# Side-chain chemistry of a minibinder against a nuclear transport factor 2 family protein

A site that mixes nonpolar side chains with charged groups and exposed backbone poses a problem of balance: a binder must cover the greasy surface without stranding polar groups away from water. Here the site belonged to a bacterial nuclear transport factor 2 family protein, and the binder was a helical design of 75 residues. Both the structures and the binding effects described below were computed rather than measured, however plausible they appear.

Target sequence: MLSHEDALALFERRRRAWLAEDLDAYLALWTEDMTFQSPMHAEPLRGRSAFAELVGRSLATTRPVRFDLEHLAVRDDAVLAEWCIAVERRGSGGRIEWRGMSVAEMHEGRIAVWREYWNPAALTGGVG

Starting binder sequence: SEALDALIDKVTDQYKERMAKLKAKLDELEDSGADEEDIAEQRAIIQKVRQAYIRFIGMAYFGMLDDDFIEAANQ

Predicted structure:
Amino acid sequence: MLSHEDALALFERRRRAWLAEDLDAYLALWTEDMTFQSPMHAEPLRGRSAFAELVGRSLATTRPVRFDLEHLAVRDDAVLAEWCIAVERRGSGGRIEWRGMSVAEMHEGRIAVWREYWNPAALTGGVG
Amino acid sequence: SEALDALIDKVTDQYKERMAKLKAKLDELEDSGADEEDIAEQRAIIQKVRQAYIRFIGMAYFGMLDDDFIEAANQ
Repeated sequence: MLSHEDALALFERRRRAWLAEDLDAYLALWTEDMTFQSPMHAEPLRGRSAFAELVGRSLATTRPVRFDLEHLAVRDDAVLAEWCIAVERRGSGGRIEWRGMSVAEMHEGRIAVWREYWNPAALTGGVG
Repeated sequence: SEALDALIDKVTDQYKERMAKLKAKLDELEDSGADEEDIAEQRAIIQKVRQAYIRFIGMAYFGMLDDDFIEAANQ
């Protein structure tokens, strides 16, 4: 059974790894057969290897600058979280910031399923 | 990924120019009292263009565009 303290520690480990751009530490938080779904995904992305490629490409273009946990709740093996994320483009320095909510399903202390919900329009940085 | 960064700027500039023209046409239709069907059609075009741009930006930032696409689109 996942405790609130364990869920907070997991999110802190994820936050630190992402902000440090430590891909190995970041990927260790996920199960091998994980799924990831966001508003940009018509179907869930499957597997840690595919996820690693996606994250690696994202980090090559943008620098992570913020990952703040706003609210967190735990139910059995699931974590419900509200967060704020910001990145900066490495070339131009342009910053985008957005907020969202996620459901994380845990297996043996690692993330097996991640679904996140946010408004894709937030990614335009105010471009009408 | 300097190529992707350049593509984001290129697509964003093209989007801004196209959207400004589309919105100006909508303003002209509304000011002239055009048929509601024509106004609705122009709004649908604007929304479609906006959604395509949002999708492009999301795919770009989430590493969902492959290198072949990026190279072709920059040419």

Each trial made one mutation in the best design so far and was judged against that design.

## The end of the second helix and the adjoining loop

Under G58A, the first mutation, predicted affinity held steady. The binder's Gly58 had only grazed the target's Met40 and Leu123, whereas alanine rested against Met40. There was apparently room for a methyl group but little reward for it, and glycine was retained.

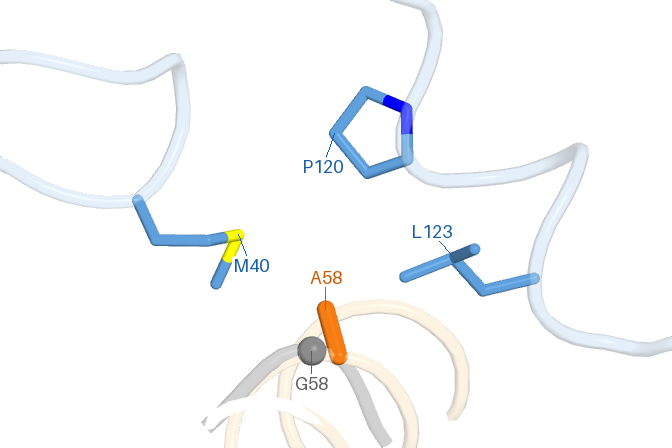
G58A beside the target's Met40, Pro120 and Leu123, with the old side chain in gray, the new one in orange and target residues in blue. Each close-up shows one of several predicted models, with close polar atoms joined by dashes; a bond that most other predictions lack is treated as absent in the text.

Y61F seemed not to matter for modelled binding. The binder's Tyr61 lay against the target's Thr62, Val87, Arg89 and Ile96 and made a backbone hydrogen bond to Ser58. Phenylalanine preserved all of this except the Val87 contact, suggesting that the hydroxyl contributed little. Tyrosine stayed.

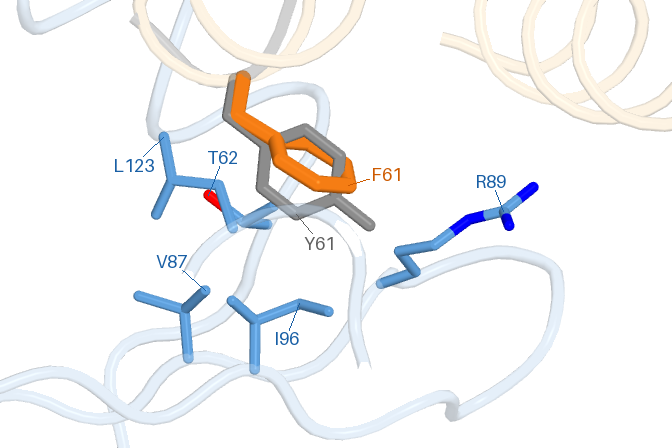
Y61F among the target's Thr62, Val87, Arg89, Ile96 and Leu123.

For Y61Q, the predicted outcome was a loss of affinity. Glutamine only brushed the surface that the ring had covered, and hydrogen bonds from the binder's Ser1 and Asp5 to the target's Ala60 and Arg89, respectively, also disappeared. A flexible amide probably could not replace the broad aromatic face, and it was rejected.

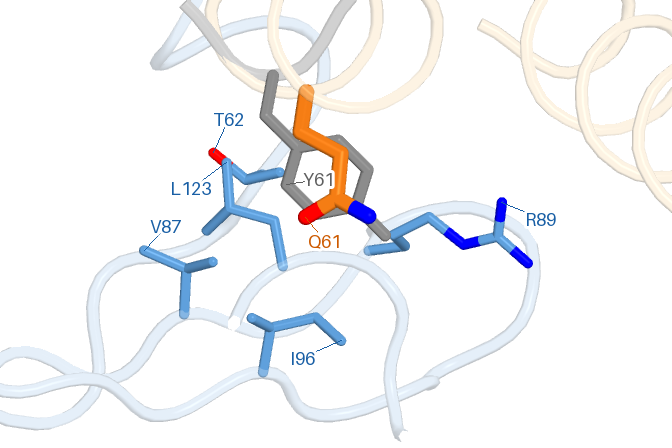
Y61Q with target residues Thr62, Val87, Arg89, Ile96 and Leu123.

According to the model, G63S likely diminished binding by a large margin. The binder's Gly63, in the loop after the second helix, had sat lightly against the target's Leu54, Arg57 and Ser58. With serine, the binder could not be placed reliably, so no new contacts were available to explain the loss. The loop may need glycine's small size or unusual backbone angles, and glycine was kept.

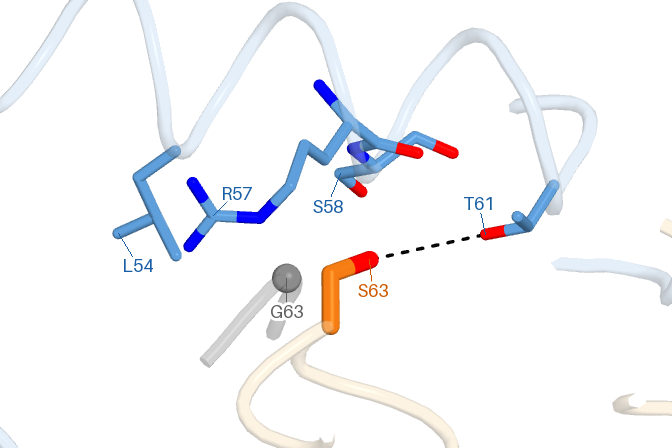
G63S near the target's Leu54, Arg57, Ser58 and Thr61.

With L65S, the binder was expected to bind less strongly. Its Leu65 had scarcely reached the target's Arg57, and serine found no lasting partner, yet the binder shifted on the target. Its Lys23 gained a hydrogen bond to the target's Gly128 backbone, while its Tyr15 and Ser1 lost theirs to the target's Gly128 and Ala60. Leucine, which remained, may have helped indirectly by shaping the loop.

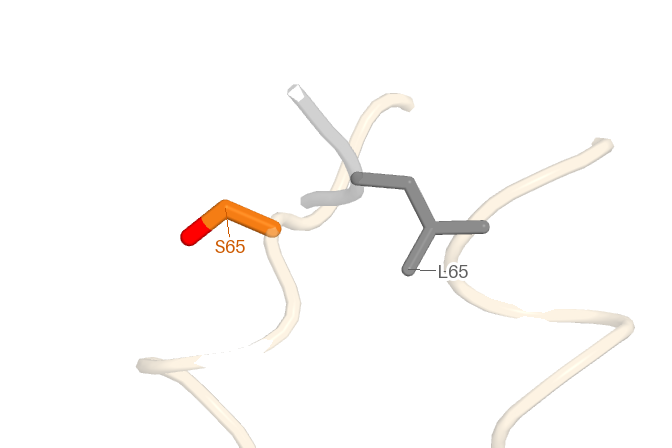
L65S, with no target residue near enough to be drawn.

## The first helix and the neighbouring ring at position 61

Under K16W, computed affinity went down. The binder's Lys16 had leaned on the target's Val127, presumably through its methylene groups. Tryptophan made no persistent contact, and the binder's Tyr15 lost its packing against the target's Gly128. The rigid indole probably fitted less well than a pliable chain, and it was set aside.

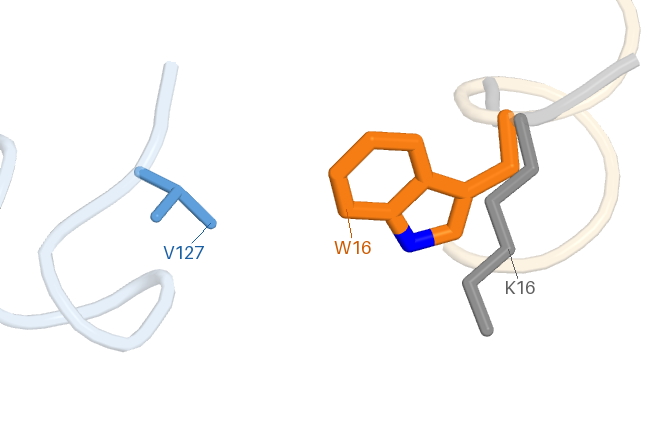
K16W beside the target's Val127.

I8D seemed to hurt predicted binding severely. The binder's Ile8 had lain against the target's Arg89, but with aspartate no dependable arrangement of the complex emerged. Although an acid might be expected to suit arginine, aspartate is short, costly to desolvate and poor at supporting a helix, any of which could have contributed. Isoleucine was kept.

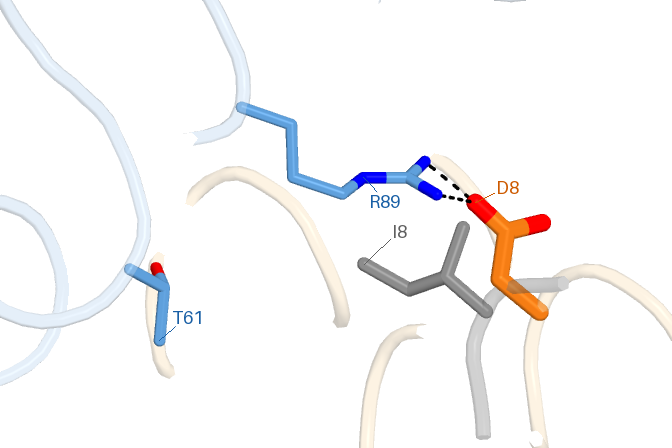
I8D with the target's Thr61 and Arg89.

The predicted outcome of Y15H was a gain of affinity. The binder's Tyr15 had touched the target's Val127 and Gly128 and hydrogen-bonded to the Gly128 backbone. Histidine kept the bond without the packing. Elsewhere, the binder's Ser1 gained a backbone hydrogen bond to the target's Thr61, and the binder's Arg50 reached Gly128. The smaller ring may have let the partners settle together more favorably. This variant became the best design so far.

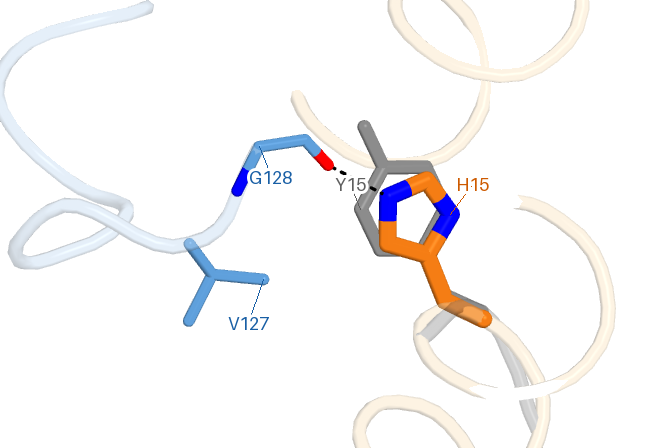
Y15H next to the target's Val127 and Gly128.

Added to the His15 design, Y61H likely weakened binding, as the model had it. The binder's Tyr61 had engaged the target's Ser58, Thr62, Arg89 and Ile96, of which histidine retained only Ile96. Polar links from the binder's Ser1, Asp5 and Asp9 were lost too, including the Asp9 salt bridge to the target's Arg89. Taken with the phenylalanine and glutamine variants, this suggested a need for a large, mostly nonpolar ring, and Tyr61 remained.

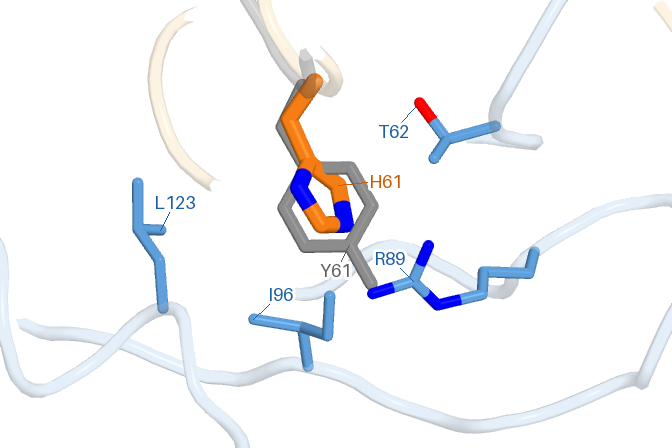
Y61H among the target's Thr62, Arg89, Ile96 and Leu123.

A binder carrying I8L was predicted to bind about as strongly as before. Leucine lay against the target's Arg89 as isoleucine had, so the position of the branch appeared unimportant. The mutation was not carried forward.

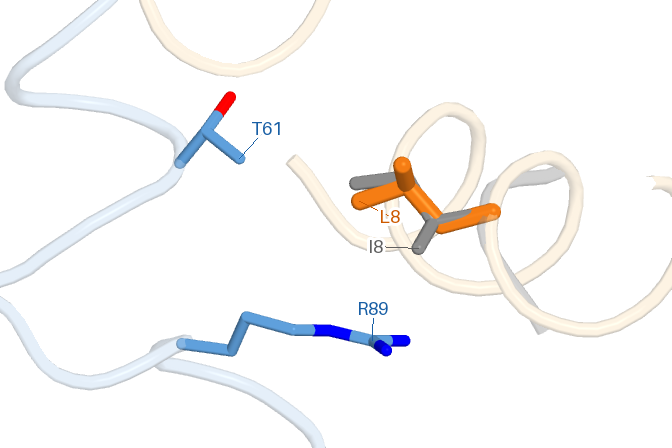
I8L beside target residues Thr61 and Arg89.

Under I8E, modelled affinity fell. Glutamate formed a salt bridge with the target's Arg89, and some new packing appeared elsewhere. However, the binder's Ser1 lost its hydrogen bonds to the target's Ala60 and Thr61, and the binder's Asp5 lost its backbone hydrogen bond to Arg89. Since the binder's Asp5 and Asp9 already paired with this arginine, a hydrocarbon surface was probably worth more than another acid. Isoleucine again stayed.

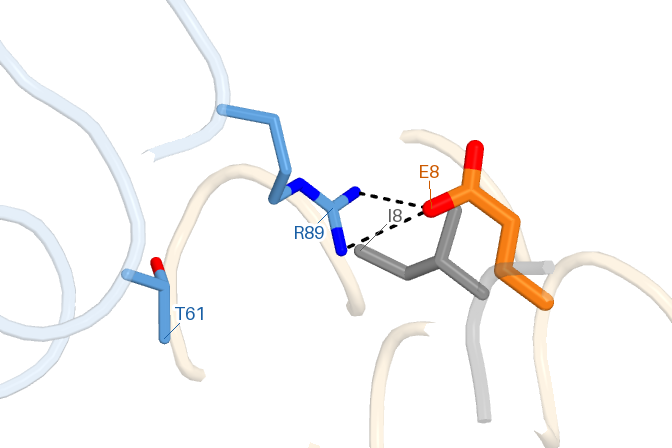
I8E near the target's Thr61 and Arg89.

## The face of the second helix

F62M seemed to help predicted binding greatly. The binder's Phe62 had contacted the target's Met40, Trp98, Trp118 and Leu123, whereas methionine settled against Phe36 and Trp118. Along the same helix, the binder's Arg55, Ile57 and Tyr61 gained contacts with the target's Met40, Thr124 and Leu123, respectively. A flexible thioether may have fitted among the aromatic residues more easily than a rigid ring, improving the seating of the whole helix. Met62 joined His15 in the best design so far.

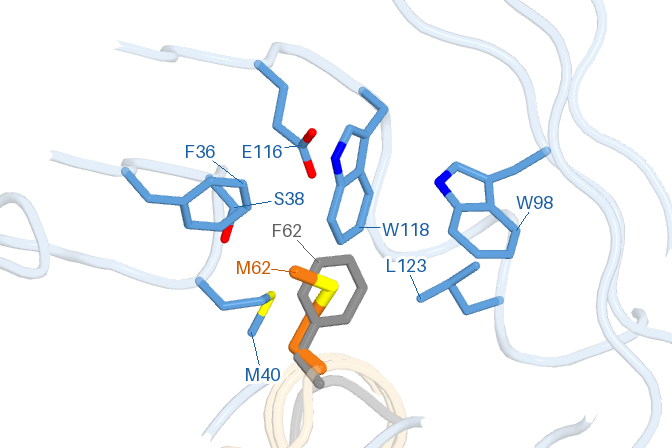
F62M with the target's Phe36, Ser38, Met40, Trp98, Glu116, Trp118 and Leu123.

For Y53I, a loss of affinity was predicted. The binder's Tyr53 had spanned the target's Thr124 and Val127, but isoleucine only skimmed Val127. The binder's Lys16 also lost contact with that valine, and new contacts from its His15 and Ile54 did not compensate. The shorter side chain probably lacked the necessary reach, and tyrosine was retained.

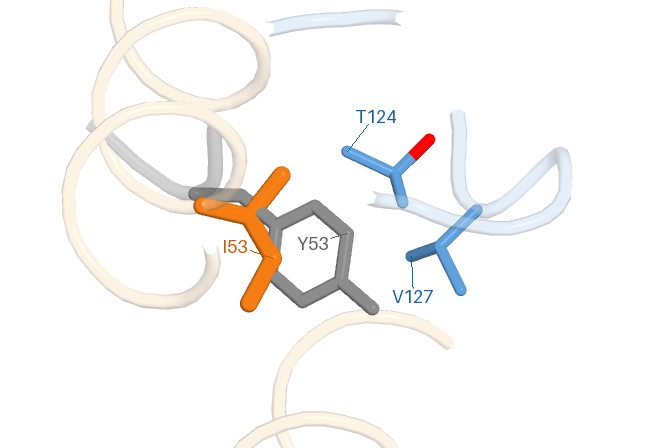
Y53I beside the target's Thr124 and Val127.

From the model's account, R50K likely had no effect on binding. The binder's Arg50 had rested on the target's Gly128, which lysine hardly touched. That contact seemed to carry little weight, and the design was left unchanged.

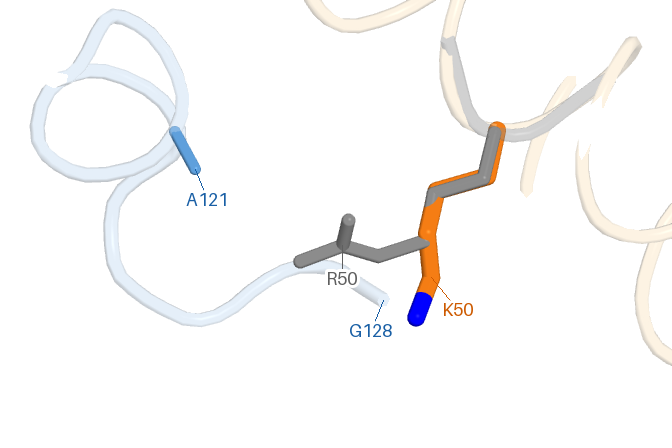
R50K near the target's Ala121 and Gly128.

With I57L, the binder was expected to hold the target about as tightly. Both isomers contacted the target's Leu123 and Thr124. The binder's Arg50 gained a hydrogen bond to the backbone of the target's Val127, while the binder's Thr12 lost contact with that residue. Either aliphatic shape appeared adequate, and Ile57 stayed.

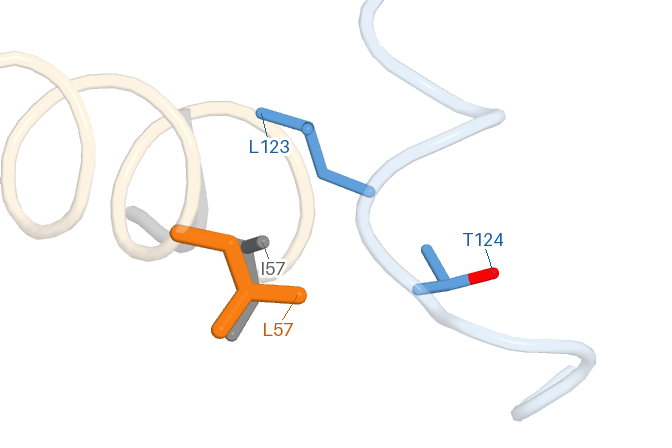
I57L with the target's Leu123 and Thr124.

## The acidic edge of the first helix

Under D9W, predicted affinity dropped. The binder's Asp9 had formed a salt bridge with the target's Arg89, whereas tryptophan found no stable contact. The binder's Asp5 also lost its salt bridge and backbone hydrogen bond to Arg89, and its Ser1 lost the bond to the target's Thr61. Asp9 probably helped to organize this polar network, and the mutation was discarded.

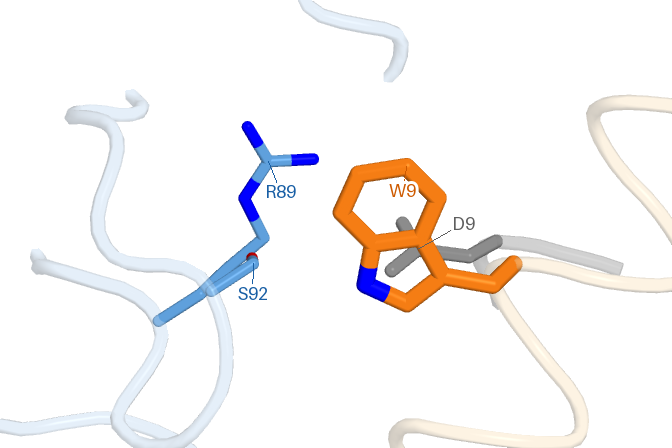
D9W beside the target's Arg89 and Ser92.

## The interface as a whole

The best design overall carried Y15H and F62M, and its predicted binding was far better than that of the starting design.

Final binder sequence: SEALDALIDKVTDQHKERMAKLKAKLDELEDSGADEEDIAEQRAIIQKVRQAYIRFIGMAYMGMLDDDFIEAANQ

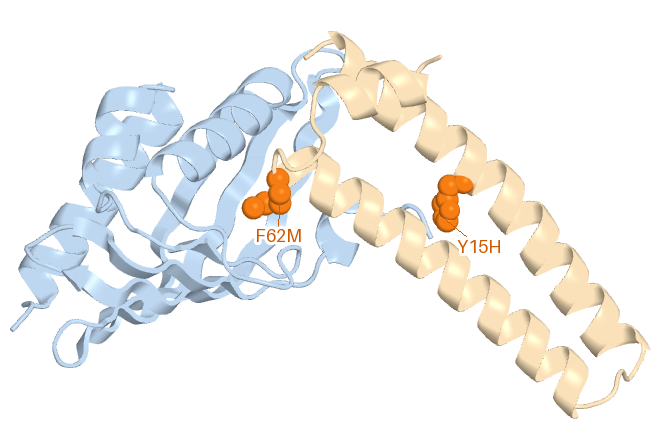
The final complex, with the target in pale blue, the binder in pale orange and the side chains changed by Y15H and F62M as orange spheres.

On the binder's second helix, the predictions favored methionine at position 62, against the target's Phe36 and Trp118, and tyrosine or phenylalanine at 61, against the target's Thr62, Arg89 and Ile96. They preferred tyrosine to isoleucine at 53 and accepted either isoleucine or leucine at 57. On the first helix, they favored meeting the target's Arg89 with an aliphatic residue at 8 and aspartate at 9, and meeting the target's Val127 and Gly128 with histidine at 15 and lysine at 16.

The same predictions argued against acids at binder position 8, tryptophan at 9 or 16, smaller polar residues at 61, and serine in place of Gly63 or Leu65. Overall, they favored side chains that fitted their own surroundings while preserving the contacts of their neighbours.